# An antibody interface with a DNA ligase BRCT domain

A glutamine on a helix marks this site, offering a polar amide among leucine and isoleucine neighbours. The target is the BRCT domain of DNA ligase from Azobacteroides pseudotrichonymphae genomovar. CFP2, and the binder is an antibody Fv. All structures are modelled, and the effects on binding estimated from them have not been tested experimentally.

Target sequence: FIDNKLAGKTFIISGIFRKYSRDKYKELIENNGGKNVSSLSAKTDFILSGVNMGPVKLIKAQRFGIKIISEDEFLKMIE

Starting Fv: VH: EVQLVESGGGLVQPGGSLRLSCAASGFTFGDYYMHWVRQAPGKGLEWVAKIYPEYGLAYYADSVKGRFTISADTSKNTAYLQMNSLRAEDTAVYYCSRGLRRKNYMTLAYWGQGTLVTVSS VL: DIQMTQSPSSLSASVGDRVTITCRASQDIYDFLAWYQQKPGKAPKLLIYSASTLQSGVPSRFSGSRSGTDFTLTISSLQPEDFATYYCQQGASLYSVTFGQGTKVEIK

Folding the sequences together gives this model.
């Protein structure tokens, strides 16, 4: 069963999370029709950002205009 | 051809509430961040809030957190700012603005004409 | 929070003068800075984004530059329509926006 709430959206997972593991967030992305990617590009839609996101990813997000969302915001997107 | 039209400003007493609207046209509304920016009489620009309408992802300035709620209705191409517990220092012209592009959403390229909110006894 | 310190708060100039306005960021914001022009009773107008990229329709007498955390808006030859208030704005945090306090450019 795959929900379509994130259909066509690509995500990078970065940082340390409070509620779920990175693997669980990957599962949540995929179960809702999204795609977890391993590297940032101009085609990436969102960074799901925990605390302590590295500066290289932040700089790339700024350069590519990638939307940064917190874990609480991500969980709202899939409700 | 992007157009943004604010409405809903007026005179309100301290502690009161007011809802502002920003009617948008000329672009795919749900996929662009919308911002509210205010300017008190004779003062500079102060960012208030932003929303990504497709998912309702909202962020607020510390000065308004807990009192203001930004929202959007993609079926009406309209963003809203619900202002509660209003204070005299909330008196300002309120502008809505759209990000320059989908991938450059923190540059405020398109602006409405503004709507005046006056909070006074 | 990223603070933007804009200077001067006001200046007087004559038509034809070269005008320079500066903003300093409290931390590195790379090139994620915009400049706006605002005339009385009007909404702000985007002049420059990404520190130095001129917005479409903005005259070439406007330019922007960056040196570290210091950013400069330059008007090479001031025109009558350029008397206005100018704001810098950072967007580097990607969560929130911060403006400088503004610089009013007045007729000498």

Numbering runs sequentially along each chain. Antibody residues are marked heavy or light, and unmarked residues belong to the target. Each mutant is built on and compared with the reference, the best design so far.

## CDR-H2 and the light-chain loops

Problem: What happens when heavy Y55L replaces a CDR-H2 tyrosine with leucine?

Solution: Heavy Y55L is predicted to bind worse. The tyrosine lies against L6, K9, F46 and M77 and hydrogen-bonds to the K5 backbone, whereas the mutant cannot be placed reliably on the target. Leucine is hydrophobic but lacks the broad ring and hydroxyl, which probably explains the loss.

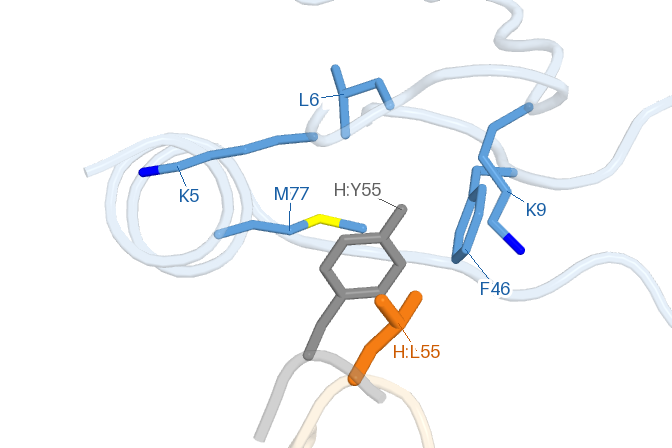
Heavy Y55L, with the old side chain in gray, the new one in orange, and target K5, L6, K9, F46 and M77 in blue. Only one of the repeated predictions is pictured each time, with dashes for its possible hydrogen bonds; the text counts only contacts that most of the models share.

Problem: How does an aspartate in CDR-L3, light L94D, affect the complex?

Solution: With light L94D, predicted affinity decreases. The leucine contacts A61, Q62 and I68; with aspartate, no dependable binding arrangement emerges. A carboxylate likely pays to shed water against this largely nonpolar patch and gets little in return.

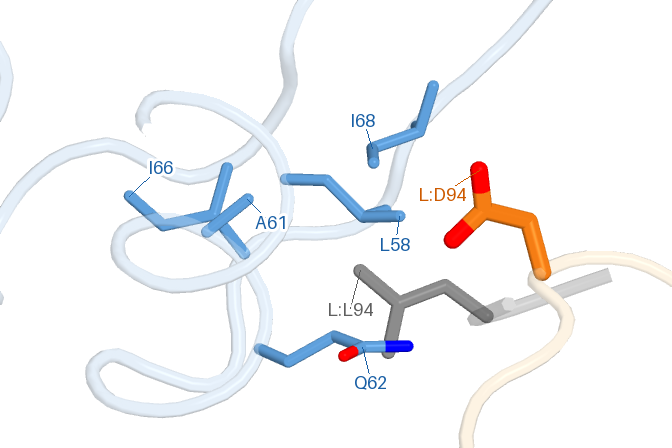
Light L94D beside target L58, A61, Q62, I66 and I68.

Problem: Light F32Y adds one hydroxyl to a CDR-L1 ring. What is the effect?

Solution: Light F32Y is predicted to destabilize the complex. The phenylalanine rests against Q62 and R63, while the mutant's placement is uncertain. The hydroxyl may lack room or a hydrogen-bond partner against the helix.

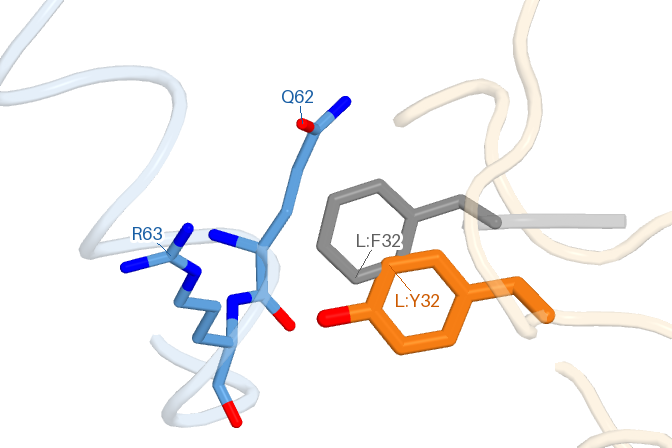
Light F32Y with target Q62 and R63.

Problem: What follows when light A92I enlarges a small CDR-L3 side chain?

Solution: The modelled interface improves with light A92I, and this mutant becomes the reference. The alanine's backbone hydrogen bond to Q62 gives way to isoleucine packing against I59, and light L94 loses contact with A61. The new hydrophobic pairing appears to outweigh those losses.

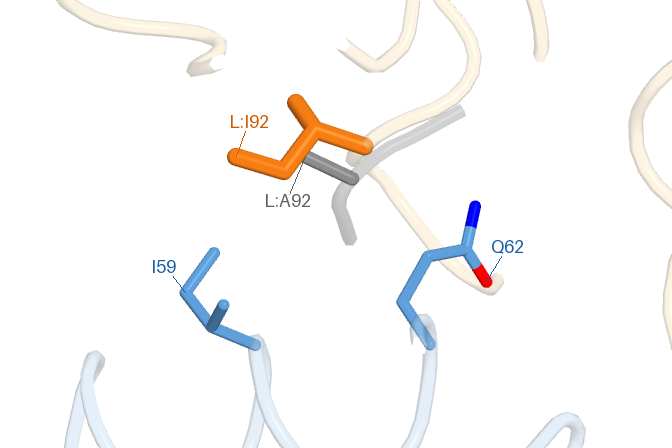
Light A92I with target I59 and Q62.

## CDR-H1, CDR-H3 and CDR-L3

Problem: How does heavy Y33T, a threonine in CDR-H1, compare with the reference?

Solution: Heavy Y33T decreases predicted affinity and is set aside. The tyrosine lies against K67, which threonine only grazes, and heavy G56 loses its backbone hydrogen bond to K76. A ring probably covers the hydrocarbon stem of lysine better than a short side chain can.

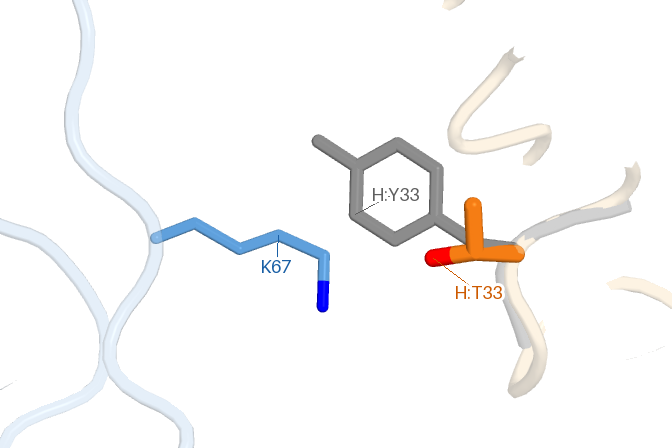
Heavy Y33T next to target K67.

Problem: Light S93L exchanges a CDR-L3 serine for leucine. How does the mutant fare?

Solution: Light S93L is predicted to bind far better and joins light A92I in the reference. The serine has no consistent target contact. Leucine settles against L58, Q62 and I68, and its backbone hydrogen-bonds to Q62, although light L94 gives up its own Q62 contact. The gain plausibly comes from an idle position now covering nonpolar surface between helix and strand.

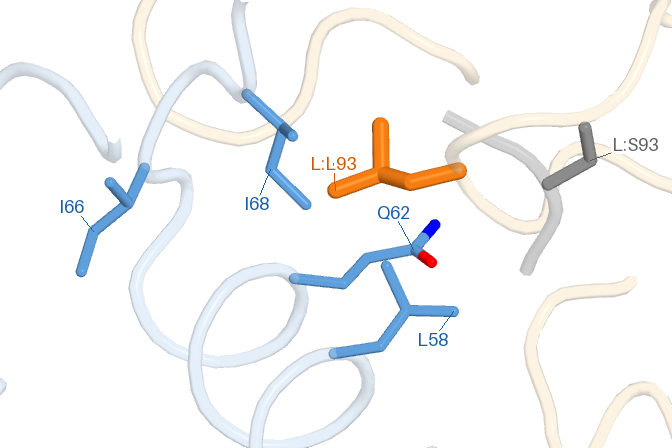
Light S93L among target L58, Q62, I66 and I68.

Problem: What does heavy M106Q do by making a CDR-H3 side chain more polar?

Solution: Heavy M106Q leaves predicted affinity essentially unchanged, so the reference keeps methionine. Both residues only brush Q62. Their similar size and flexibility may let either fit this marginal position.

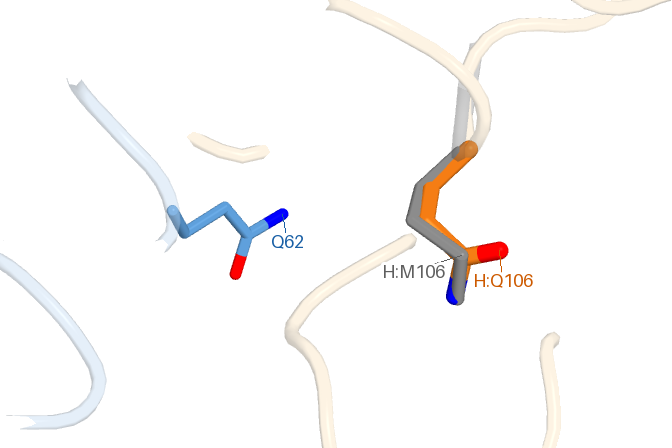
Heavy M106Q near target Q62.

Problem: And what of a ring at the same position, heavy M106Y?

Solution: The modelled interface deteriorates sharply with heavy M106Y. Methionine hardly meets Q62, yet the tyrosine mutant has no reliable placement, so the target contacts do not explain the result. Since glutamine is tolerated, one possibility is that a bulky, rigid ring crowds the neighbouring loops.

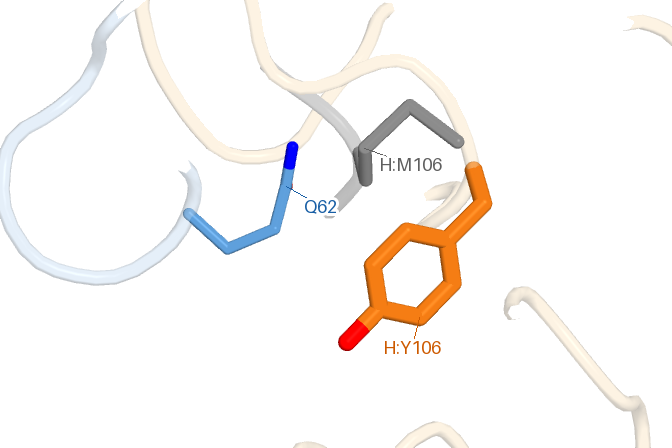
Heavy M106Y near target Q62.

Problem: What is the result of light L93D, which swaps the newly added leucine for aspartate?

Solution: Predicted affinity decreases greatly with light L93D, and leucine stays. Its packing against L58, Q62 and I68 and its backbone hydrogen bond to Q62 disappear, as aspartate holds no lasting contact. Light L94 also loses L58. Serine and aspartate both fail to engage here, which suggests that the patch calls for hydrophobic bulk.

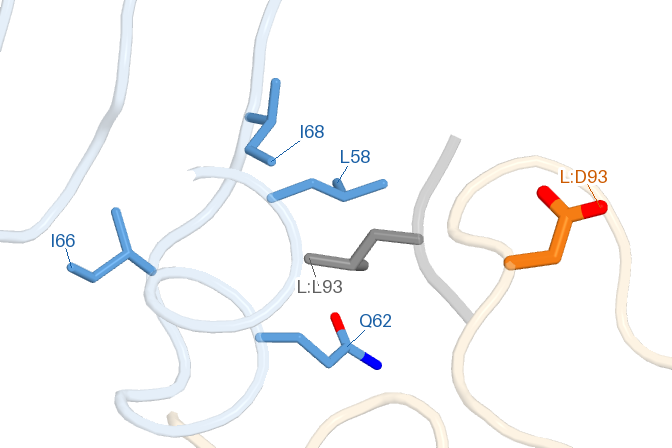
Light L93D among target L58, Q62, I66 and I68.

## The aromatic residues of CDR-L1 and CDR-H2

Problem: How does light F32Y behave now that the reference carries light A92I/S93L?

Solution: Here light F32Y is predicted to bind far worse. The phenylalanine now touches I59 as well as Q62 and R63, and tyrosine again yields no trustworthy model of the complex. A loss in both backgrounds suggests that this spot accommodates the hydroxyl poorly.

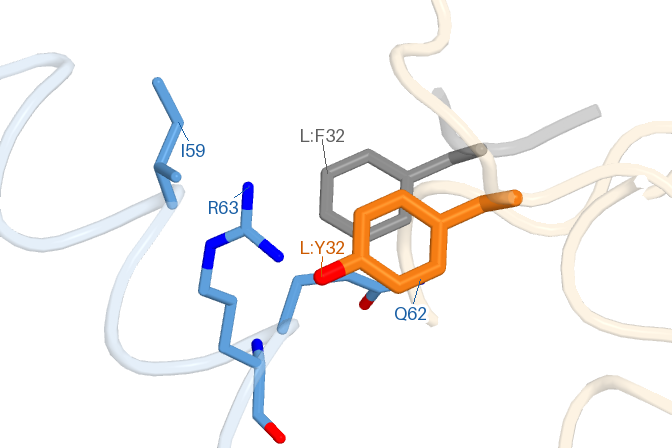
Light F32Y with target I59, Q62 and R63.

Problem: What changes when heavy Y55I puts a branched aliphatic residue in CDR-H2?

Solution: Heavy Y55I is predicted to destabilize the complex strongly. Isoleucine keeps the contacts with F46 and M77 but loses L6, K9 and the hydrogen bond to K5. Nearby, heavy L57 trades M77 for I69 and E73, heavy Y105 gains G65, and heavy K103 loses its hydrogen bond to the T44 backbone. The new contacts apparently cannot replace tyrosine's reach to the K5 loop.

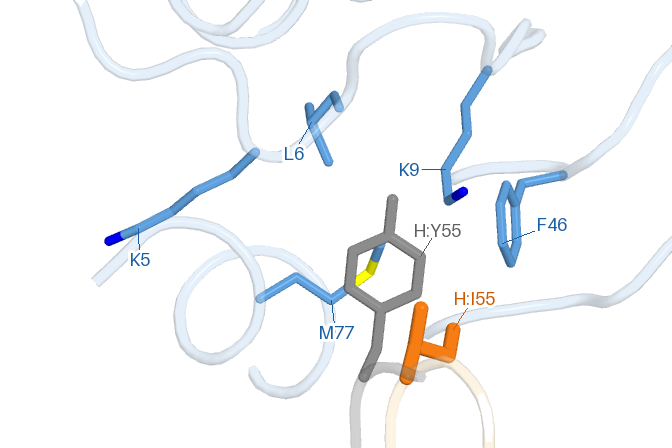
Heavy Y55I with target K5, L6, K9, F46 and M77.

Problem: Light Y30P introduces proline into CDR-L1. How does the interface respond?

Solution: Light Y30P is predicted to bind about as well as the reference, which retains tyrosine. Both residues lie against I59. A compact nonpolar ring seems sufficient for this contact, with no evident need for aromaticity or a hydroxyl.

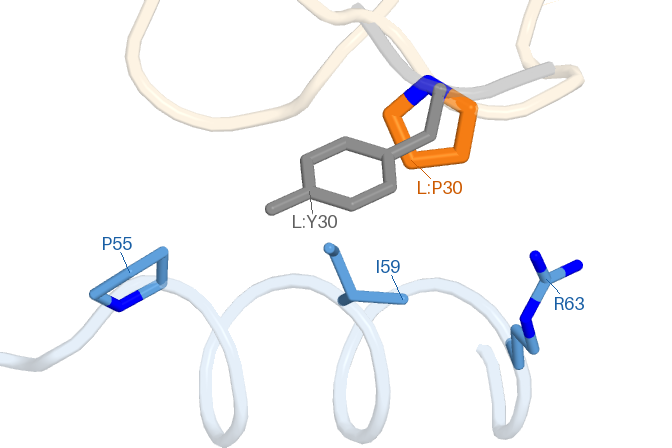
Light Y30P with target P55, I59 and R63.

Problem: What comes of heavy Y59R, which gives CDR-H2 an arginine?

Solution: Predicted affinity increases with heavy Y59R, which is carried into the reference. The tyrosine hydrogen-bonds to the I68 backbone and to E73, against which it also packs. Arginine preserves the bond to I68 and forms a salt bridge with E73. This charge pairing probably accounts for the gain, even though heavy K103 loses its hydrogen bond to the T44 backbone.

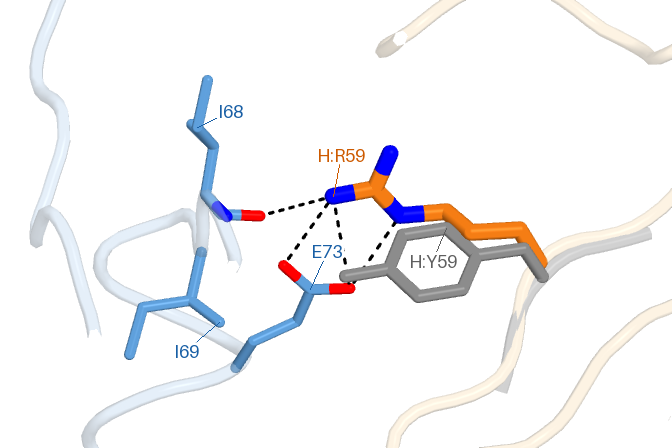
Heavy Y59R with target I68, I69 and E73.

## The packing surfaces of CDR-H2 and CDR-L3

Problem: What does another arginine in that loop, heavy L57R, do?

Solution: With heavy L57R the modelled interface deteriorates severely. The leucine rests on M77, while the mutant finds no convincing position on the target. Arginine likely suits this nonpolar contact poorly, and its charge may be unwelcome close to K67 and heavy R59.

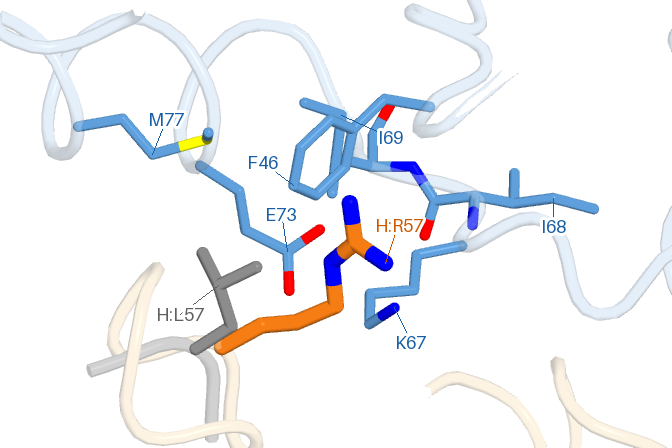
Heavy L57R laid onto the earlier design's pose, with target F46, K67, I68, I69, E73 and M77.

Problem: With light L93 in place, what is the effect of restoring the neighbouring alanine through light I92A?

Solution: Light I92A is predicted to bind worse, so isoleucine remains. Its contact with I59 is replaced by a faint touch on Q62. Light L93 shifts its packing from Q62 and I68 to I59, light L94 gains Q62, heavy L57 gains I69, and heavy Y55 loses L6. Isoleucine may therefore both cover I59 and help position the adjacent leucine.

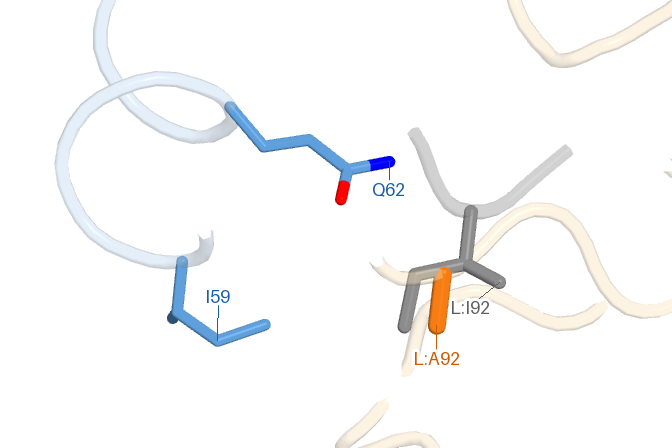
Light I92A with target I59 and Q62.

Problem: How does heavy Y55I fare in a loop that now contains heavy R59?

Solution: Heavy Y55I again decreases predicted affinity. Isoleucine holds F46 and M77 but gives up L6, K9 and the bond to the K5 backbone. As before, heavy L57 moves from M77 to I69 and E73, and heavy Y105 picks up G65. Hydrophobic contact alone seems to do only part of tyrosine's job.

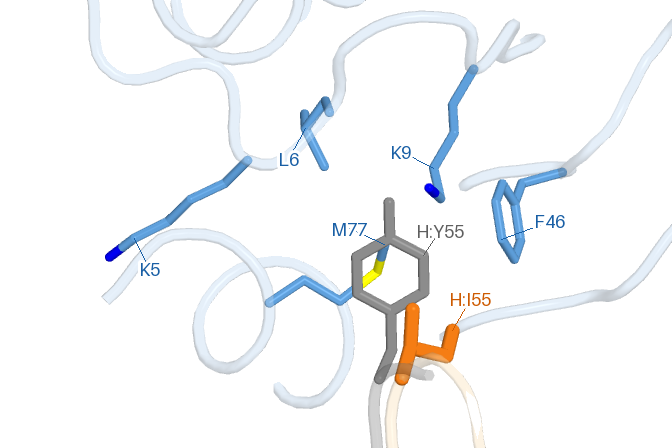
Heavy Y55I beside target K5, L6, K9, F46 and M77.

Problem: Heavy Y55D places a negative charge near target lysines. What is the outcome?

Solution: Heavy Y55D is predicted to destabilize the complex greatly, and tyrosine is kept. Where the ring spans L6, K9, F46 and M77 and its hydroxyl bonds to the K5 backbone, aspartate gives no well-defined binding mode. Any attraction to the lysines is probably outweighed by lost packing and the cost of a charge beside nonpolar residues.

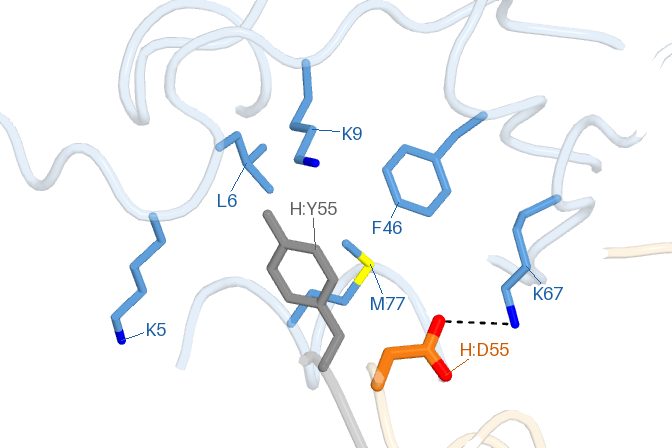
Heavy Y55D with target K5, L6, K9, F46, K67 and M77.

## The whole interface

The best design combines heavy Y59R with light A92I/S93L. It is predicted to bind far better than the starting Fv, and its interface is modelled with confidence.

Final Fv: VH: EVQLVESGGGLVQPGGSLRLSCAASGFTFGDYYMHWVRQAPGKGLEWVAKIYPEYGLARYADSVKGRFTISADTSKNTAYLQMNSLRAEDTAVYYCSRGLRRKNYMTLAYWGQGTLVTVSS VL: DIQMTQSPSSLSASVGDRVTITCRASQDIYDFLAWYQQKPGKAPKLLIYSASTLQSGVPSRFSGSRSGTDFTLTISSLQPEDFATYYCQQGILLYSVTFGQGTKVEIK

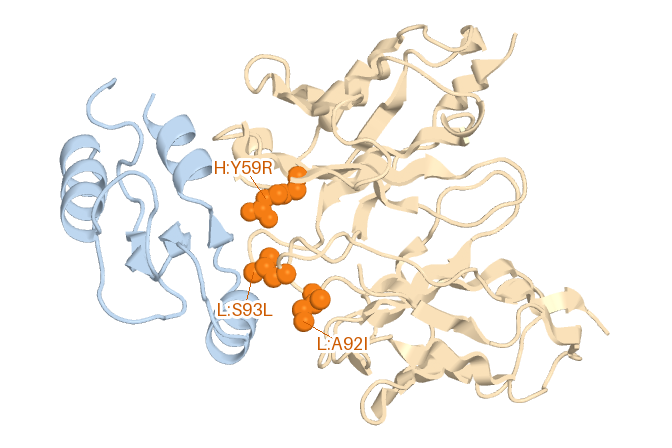
The final complex, with the target in pale blue, the binder in pale orange, and the side chains changed by heavy Y59R and light A92I/S93L as orange spheres.

Around Q62, the predictions favor a run of aliphatic side chains: light I92 against I59, light L93 against Q62 and I68, and light L94 against L58 and I68. The backbones of light G91 and light L93 supply hydrogen bonds to Q62. Phenylalanine is preferred to tyrosine at light 32, while light 30 accepts tyrosine or proline.

On the heavy side, the predictions favor tyrosine at heavy 55 to link the F46 and M77 patch with the K5 backbone, leucine at heavy 57 against M77, tyrosine at heavy 33 along K67, and arginine at heavy 59 to pair with E73. The final model also has salt bridges from heavy E54 to K9 and from light D31 to R63, though no mutant tests them.

The models disfavor aspartate at light 93, light 94 or heavy 55, arginine at heavy 57, smaller replacements for heavy Y33, heavy Y55 or light I92, and tyrosine at heavy 106. Overall, they favor covering this target's nonpolar patches with well-fitting hydrophobic side chains and reserving charge for positions where it meets an opposite charge.